# A nanobody against a Collinsella DUF2075 protein

The target was a DUF2075 domain-containing protein from an unclassified Collinsella, possibly a single domain of it.

Target sequence: MPRYQFGIVDRFEDFCSLQQTKEEEVGLSRMMAGFAWKWETKNNKDAFDIVIEGIPKRWNSTQKDWVNSANAVNEVGCIHTVQGYDLNYGFVILGPDIYYDSNKDAVNVNRANFKDAVAKKKASDDDLQKIIVNAYYVLMTRGMLGTYLYVCDPALKEYLSRYIPAI

Starting nanobody, 118 residues: QVQLVESGGGLVQAGGSLRLSCAASGFTSERTISAWFRRAPGKEREFVAAIFSDTGNAFYTDSVKGRFTISRDHAKNTVSLQMNSLRPEDTAVYYCATFEFRNLKPYWGQGTRVTVSA

Structure prediction before any mutation:
């Protein structure tokens, strides 16, 4: 069916609102991100892990079968919690770990903003780029009916907007 | 070396159909996004349609939804754009593009001209 949706949502408020709308319509609408924020809520249940445009979010509260968990619609999943699952809609945050370098005319990765300490410690710069880009590809292909993107880096948002429709 | 070669452009009356084809070679990754863009006279290049190579998921700009269909033939390594219910506003040079996801770098064909007469 040629009804698959793919696009960039400019404002995070609109991104969150659209995710809730898709959840109400068909369910299995899940927000996901790369490992660009520390998992503060692992040890402090009253904290938030991710704040974008003043809107707070939390990482997954459970690791096994998170997609089907009771609070999943209000949380943010990572590659490990969504890999192997088919969603109706995927809402993917491209975090500060990935950016556009306008001087080099290239998409690149920011090691300082990658918060998976174990993977980061073991990875060369070339390996880290592959890890981050591969994770985003997996996230961007989980939605069977569509995928929407929010892009944290303004230069990357502009770069991708040349090729990806705005919603 | 990466090469993209478009074909299938031409002159067609409004309401008619055309099928564009893009033959791709030189890519080593299965994780690509194949796309069609178009440039109308005096305008900037705009997105038309794209397809993820490994999932087959396809998406479109609003003005062509329901009229155009992008498809991929893995055996022939070709991407096609079936254009139905053509309008004079669809007149443009159509460019095939492929994004290798490893580096998110676009590779472009040279374009094929589509003219839709009233």
């Amino acid at each position: 069916m040629p009804r698959y949706q793919f696009g960039i949502v400019d404002r995070f408020e609109d991104f969150c609102s659209l995710q809730q709308t898709k959840e109400e319509e068909v369910g299995l609408s899940r927000m996901m991100a790369g490992f660009a924020w520390k998992w503060e809520t692992k040890n402090n249940k009253d904290a938030f892990d991710i704040v974008i445009e003043g809107i707070p979010k939390r990482w997954n509260s459970t690791q096994k079968d998170w997609v089907n968990s009771a609070n999943a619609v209000n949380e943010v999943g990572c590659i490990h919690t969504v890999q192997g699952y088919d969603l109706n809609y995927g809402f993917v945050i491209l975090g500060p770990d990935i950016y556009y370098d306008s001087n080099k005319d290239a998409v690149n990765v920011n090691r300082a903003n990658f918060k998976d300490a174990v993977a980061k410690k073991k990875a060369s710069d070339d390996d880290l780029q592959k890890i981050i880009v591969n994770a985003y590809y997996v996230l961007m292909t989980r939605g069977m009916l569509g995928t929407y993107l929010y892009v944290c880096d303004p230069a990357l948002k502009e770069y991708l907007s040349r090729y990806i429709p705005a919603i | 070396q990466v090469q993209l070669v478009e074909s299938g452009g031409g002159l067609v009356q409004a309401g008619g159909s055309l099928r564009l084809s893009c033959a791709a070679s030189g890519f080593t990754s299965e994780r690509t996004i194949s796309a069609w863009f178009r440039r109308a006279p005096g305008k900037e290049r705009e997105f038309v349609a794209a397809i993820f190579s490994d999932t087959g998921n396809a998406f479109y700009t609003d003005s062509v939804k329901g009229r155009f269909t992008i498809s991929r033939d893995h055996a022939k390594n070709t991407v096609s754009l079936q254009m139905n219910s053509l309008r004079p506003e669809d007149t443009a040079v159509y460019y095939c593009a492929t994004f290798e996801f490893r580096n998110l770098k676009p590779y472009w064909g040279q374009g094929t001209r589509v003219t839709v007469s009233a």

Each chain is numbered sequentially, without an antibody numbering scheme. All structures and effects on binding here came from computational prediction, and none was measured in a laboratory.

The site on the target comprised a helical stretch from Q129 to T141, another carrying Y159, R162 and Y163, the strand residues F6 and V107, and loop residues including Y4 and P165. A script chose the changes, making each mutant from the incumbent, the best design up to that point.

## CDR2 and its neighbours

The first mutant combined F52N, D54E and N57S in the binder's CDR2. F52 had rested on target F6 and T141, D54 had touched and hydrogen-bonded to target Y137, and N57 had lain against target Y4. The predicted interface was far worse than the incumbent's. No reliable pose emerged, so there were no new contacts to inspect. Trading a phenyl ring for a small amide plausibly cost hydrophobic packing, though any of the changes could have been responsible.

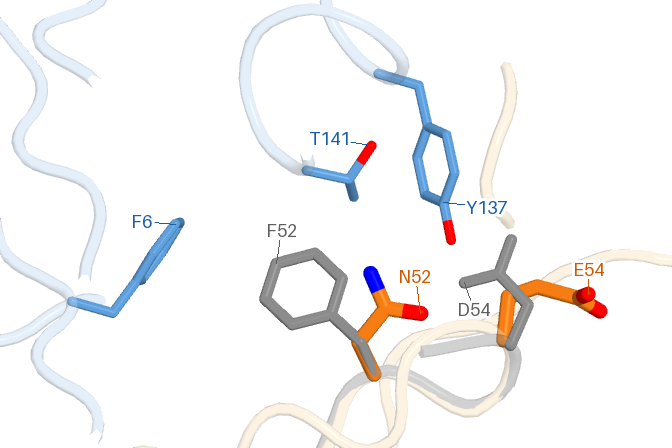
F52N and D54E overlaid on the earlier pose, with old side chains gray, new ones orange, and target F6, Y137 and T141 blue. Here and below, any dashes link polar atoms that lie close in one sampled model; the text goes by what most predictions agree on, which may be fewer bonds.

F52Y, D54I and N57S revisited the same contacts with target F6, T141, Y137 and Y4. With these changes the nanobody was predicted to bind far worse, and its placement was again uncertain. Isoleucine cannot make aspartate's side-chain hydrogen bond, and tyrosine's hydroxyl may have been hard to accommodate. N57S, common to both mutants, was also a suspect.

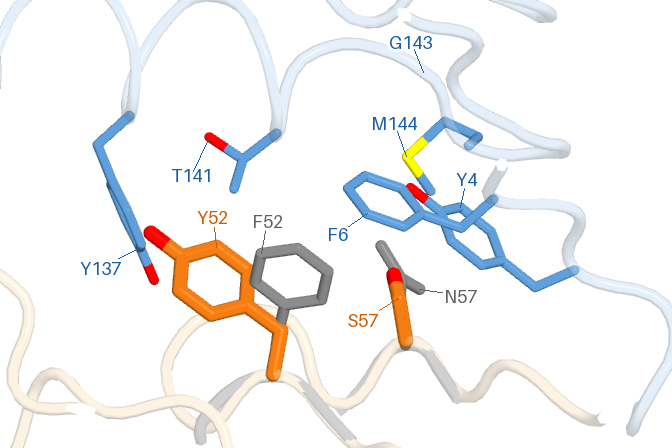
F52Y and N57S overlaid on the earlier pose, near target Y4, F6, Y137 and T141.

Next, R31M was paired with F52M. In CDR1, R31 had hydrogen-bonded to target N134 and leaned on Y137, while F52 covered target F6 and T141. The pair made for a far worse predicted binder, with no dependable pose. Methionine is hydrophobic, but it offers neither arginine's hydrogen-bond donors nor phenylalanine's flat face, and either loss might have mattered.

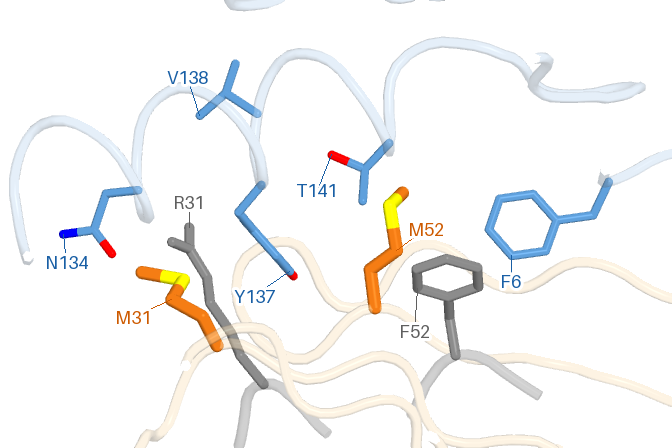
R31M and F52M with target F6, N134, Y137, V138 and T141.

F59I and L104H involved two loops. F59 in CDR2 had contacted target Y4, F6 and P165, while L104 in CDR3 had touched target V107 and bonded through its backbone to Y159. The changes left the modelled hold far looser, and the binder could not be placed with confidence. Isoleucine may have covered too little of the aromatic patch, or histidine may have been too polar beside valine.

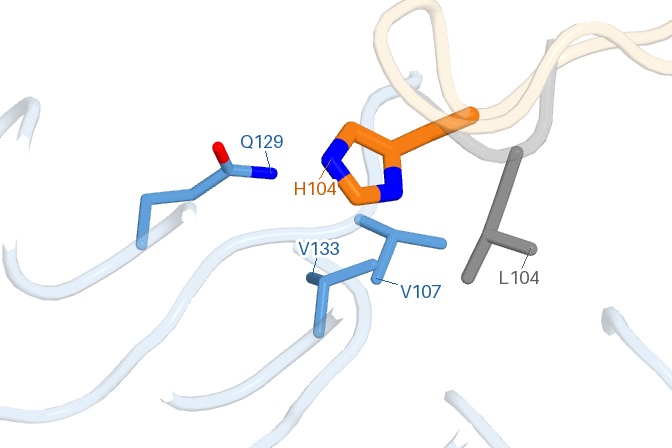
L104H overlaid on the earlier pose, beside target V107, Q129 and V133.

D54Y, F59Y and L104M replaced the partners of target Y137, the Y4/F6/P165 patch and V107, respectively. Once they were introduced, the computed interaction weakened sharply and gave no trustworthy pose. The last two changes were chemically mild, which cast suspicion on the bulky tyrosine at 54 without isolating it.

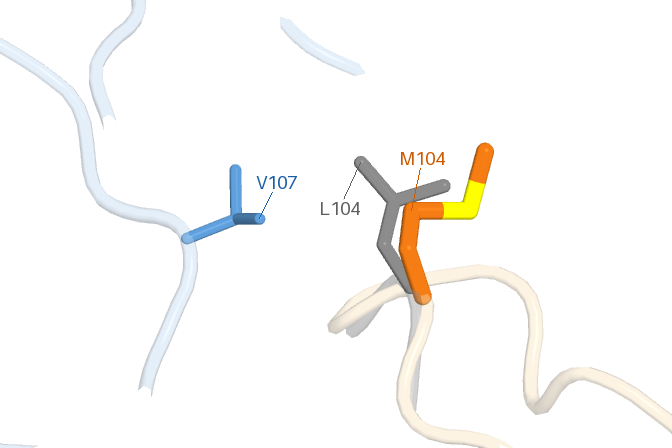
L104M overlaid on the earlier pose, beside target V107.

F52V came with R102N and K105E in CDR3. F52 had its contacts with target F6 and T141, the backbone of R102 had bonded to target Q129, and K105 had only grazed target Y159. The predicted interface was much poorer than the incumbent's, and its geometry was unresolved. Valine may have been too short to stand in for the ring, although the charge changes in CDR3 could also have contributed.

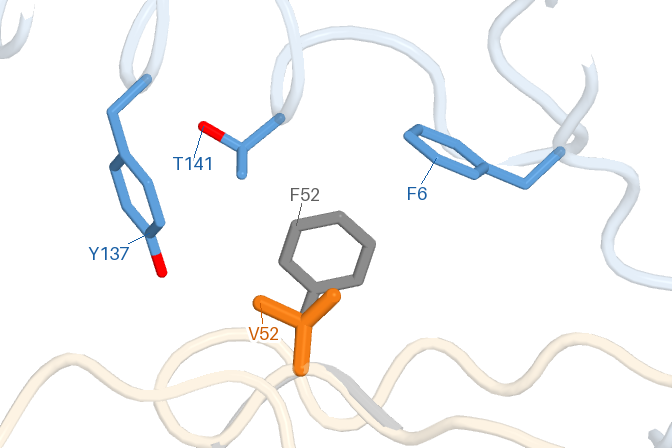
F52V overlaid on the earlier pose, with target F6, Y137 and T141.

R31P and D54Y replaced two residues that touched target Y137 and supplied hydrogen bonds to N134 and Y137, respectively. This nanobody was expected to bind far worse, and no convincing complex was obtained. Disturbing both partners of that tyrosine was a plausible cause, as was proline's restriction of the CDR1 backbone. The starting design remained the incumbent.

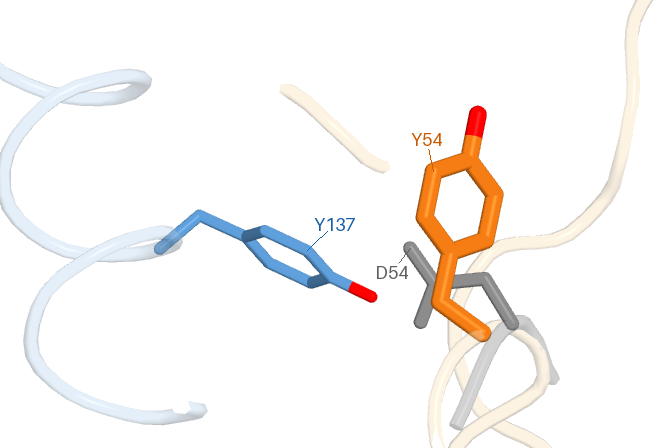
D54Y overlaid on the earlier pose, next to target Y137.

## CDR3 and the target helices

P106A alone replaced a CDR3 proline that had sat against target Y163. It made for a worse predicted binder. Alanine kept no steady contact, binder F99 left Y163, and the backbone bonds from R102 to target Q129 and L104 to target Y159 disappeared. L104 did reach target V133, while binder K65 met the like-charged target R3. Such scattered effects suggested that proline had helped to position the loop in this design.

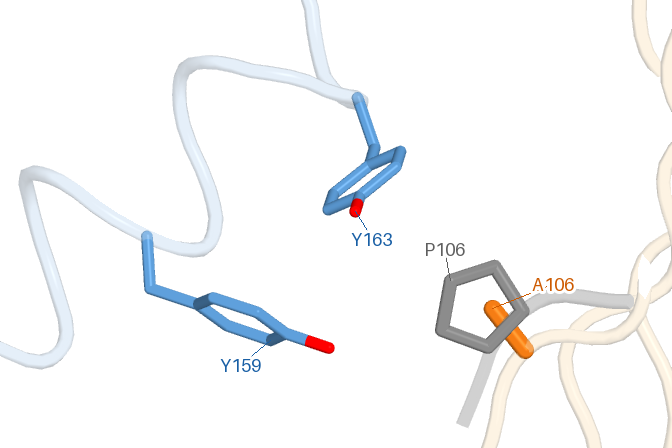
P106A with target Y159 and Y163.

E30D and R102P came next. E30 had no lasting target contact, and R102 had contributed its backbone bond to target Q129. The pair left the predicted hold tighter, and this mutant became the incumbent. P102 kept the bond and added packing against target Q129, K130 and V133, while binder K65 touched target R3. D30 still made no steady contact. Proline was therefore the likelier contributor, perhaps fitting the helix surface while stiffening the loop, but the two changes were not separated.

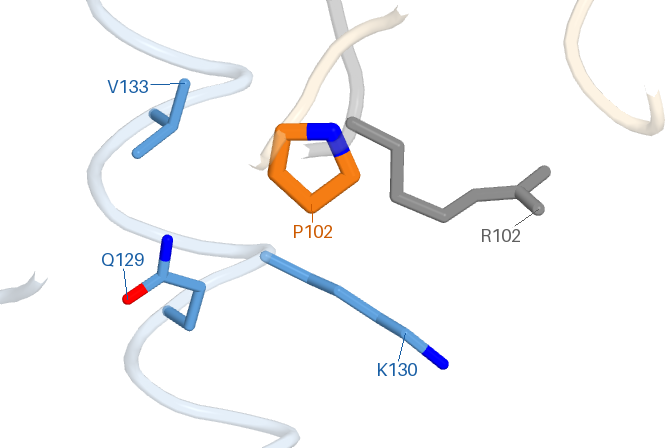
R102P with target Q129, K130 and V133.

On that background came N57R, A58T and P102Y. N57 had rested on target Y4, A58 had brushed it, and P102 had lain along target Q129, K130 and V133. With these introduced, the modelled interaction weakened greatly. Y102 retained the backbone bond and the K130 and V133 contacts, and binder N103 met target A106. However, R57 only skimmed target T141, and binder R31, F47 and F52 lost their packing on target Y137, P165 and F6, respectively. The trouble may thus have begun in CDR2 as much as at 102.

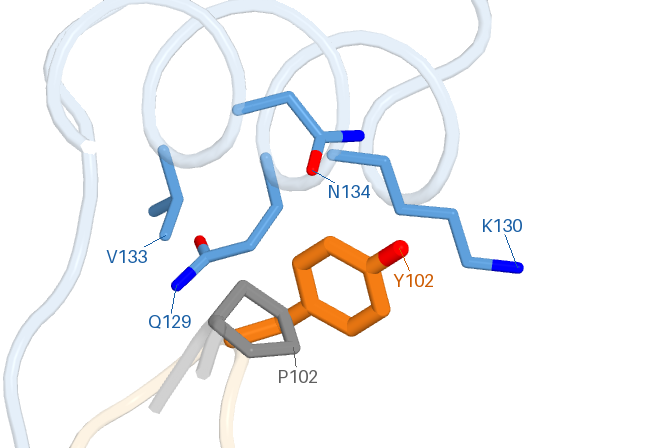
P102Y with target Q129, K130, V133 and N134.

I33L and E100L, at positions with no steady target contact, were combined with P106A, at the proline facing target Y163. The predicted interface was about equal to that of the incumbent, which was retained. This time A106 touched Y163, and L33 grazed target I164. Binder F99 gained target Y159 and L160, and L104 gained V133, while binder F52, F101 and P102 lost target T141, V133 and K130, respectively. The need for proline at 106 apparently depended on the surrounding sequence.

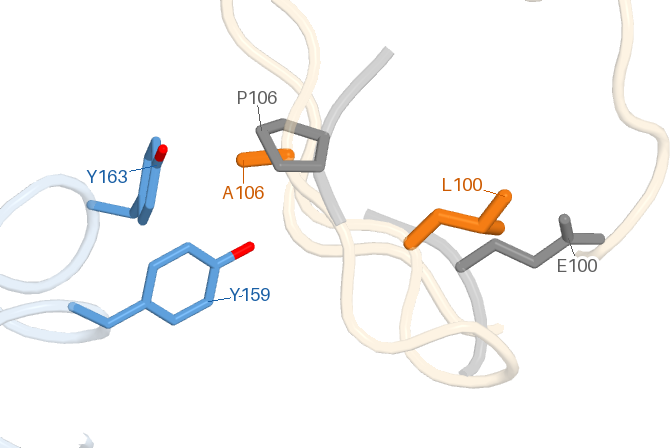
P106A and E100L with target Y159 and Y163.

## The contacts with target Y4 and Y137

R31G, N57G and N103D altered all three CDRs. In the incumbent, R31 lay on target Y137 and N57 on target Y4, while N103 lightly touched target V107 and Q129. With these changes the nanobody was predicted to bind far worse, and it had no well-defined pose. The glycines removed contacting side chains and may also have made their loops too flexible.

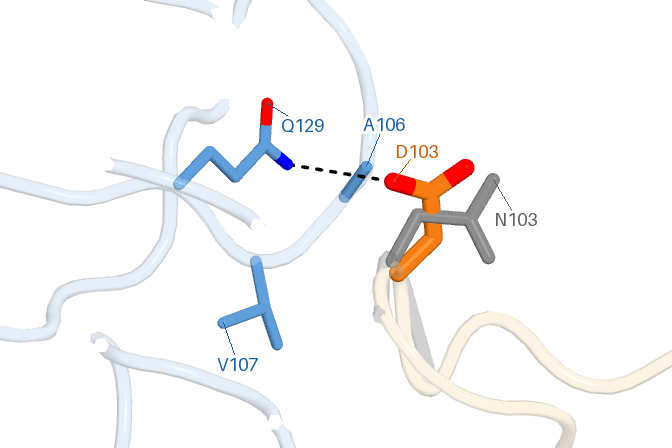
N103D with target A106, V107 and Q129.

R31N, N57R and A58T again changed the partners of target Y137 and Y4, including the alanine at the edge of Y4. They made for a much worse binder in the prediction, without a reliable placement. N57R and A58T had now appeared together in two poor mutants, suggesting that extra bulk near Y4 was unwelcome, though shortening R31 could also have hurt.

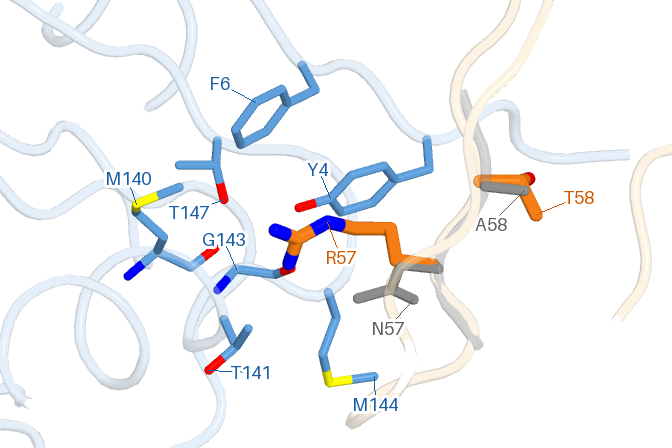
N57R and A58T overlaid on the earlier pose, near target Y4, F6, T141 and M144.

## The loop bases and the rim

F99L changed only the ring at the base of CDR3, which had pressed against target Y163. It left the computed hold tighter and was carried forward. L99 itself had no steady target contact, but framework F37 gained target R162 and binder L104 gained target V133. The smaller hydrophobic side chain may have allowed its neighbours to settle closer.

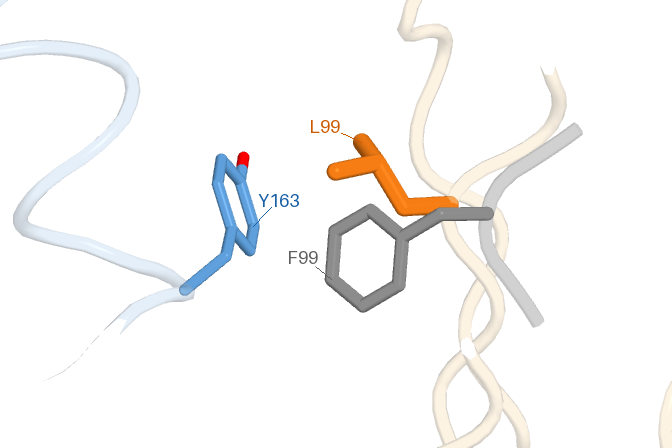
F99L beside target Y163.

S34T, S53G and N103T followed. Neither serine had consistently touched the target, and N103 had only skimmed target V107 and Q129. Once these were introduced, the predicted interaction strengthened, and all three entered the incumbent. T34 and G53 still lacked steady contacts and T103 remained marginal, but binder I33 now met target F6 and L99 reached target Y163. An indirect adjustment of the loops seemed likely, though the contacts did not reveal which change caused it.

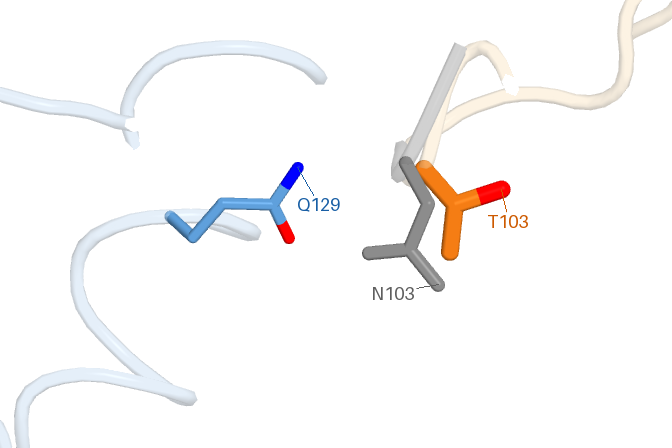
N103T beside target Q129.

T32D and N57V were combined with the reversion T103N. T32 had brushed target Y137, N57 had rested on target Y4, and T103 had grazed target V107 and Q129. The predicted interface was far worse than the incumbent's, with no credible pose. A new charge near Y137 or a branched side chain beside Y4 might have been responsible. Asparagine at 103 had at least been compatible with earlier poses.

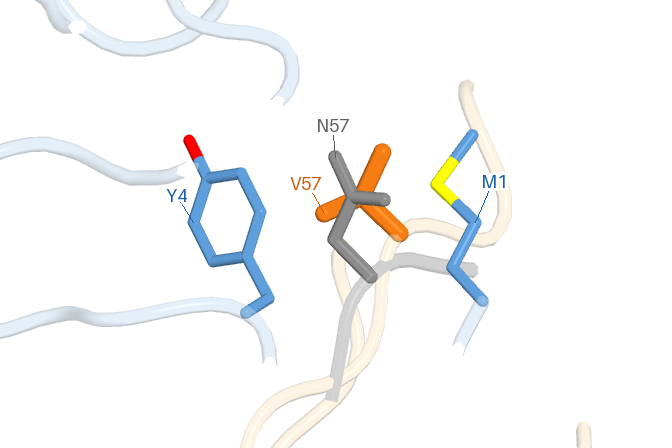
N57V with target M1 and Y4.

## The packing faces of CDR2 and CDR3

Another mutant carried A58T, F59S and F101L. A58 had bordered target Y4, F59 had spanned target Y4, F6 and P165, and F101 had lain among target V133, Y137 and M140. So changed, the nanobody was expected to bind far worse, and its position could not be established. Removing two rings that each bridged several residues probably sacrificed too much nonpolar contact.

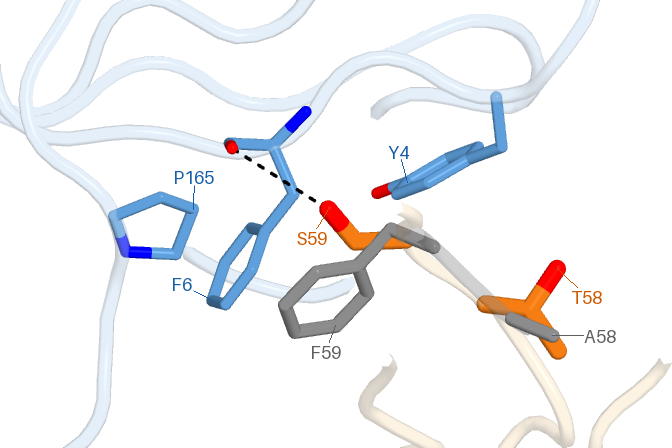
F59S and A58T with target Y4, F6 and P165.

P102S alone replaced the proline that lay against target K130 and V133 and bonded through its backbone to Q129. It made for a far worse predicted binder. Serine held no steady contact, and binder F37, L99 and F101 lost target R162, Y163 and V133, respectively, although R31 regained its bond to target N134. This single change showed proline's predicted advantage over serine, probably arising from both nonpolar packing and backbone restraint.

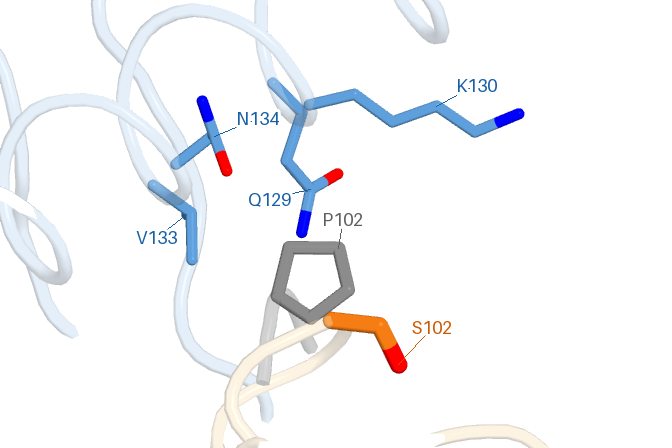
P102S with target Q129, K130, V133 and N134.

## The whole interface

The best design carried E30D, S34T, S53G, F99L, R102P and N103T. It was predicted to bind far better than the starting nanobody, with a confidently modelled interface.

Final sequence: QVQLVESGGGLVQAGGSLRLSCAASGFTSDRTITAWFRRAPGKEREFVAAIFGDTGNAFYTDSVKGRFTISRDHAKNTVSLQMNSLRPEDTAVYYCATLEFPTLKPYWGQGTRVTVSA

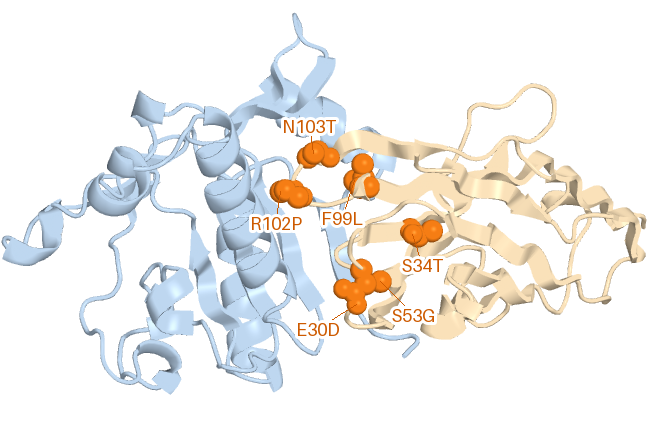
The final complex, with the target pale blue, the binder pale orange and side chains that differ from the start as orange spheres.

Against this target, the predictions favored a broad, largely hydrophobic face. Binder F52 covered target F6, Y137 and T141, F59 covered Y4, F6 and P165, and F101 covered V133, Y137 and M140. Framework aromatics extended the surface, with F37 and W108 on target Y163 and F47 on P165. They also favored keeping the polar R31 and hydrogen-bonding D54 against target Y137, and N57 against target Y4. Every mutant altering binder position 31, 52, 54, 57, 59 or 101 fared far worse in prediction, although none of these was changed alone.

In CDR3, the predictions favored compact nonpolar residues: proline at 102 against target K130 and V133, leucine over phenylalanine at 99 beside target Y163, and a retained leucine at 104 on target V107 and V133. Proline was the safer choice at 106, where alanine was tolerated in only one of two settings. They argued against serine at 102 and, less directly, against stripping the rings at 52, 59 and 101 or replacing the polar residues that met target Y4 and Y137.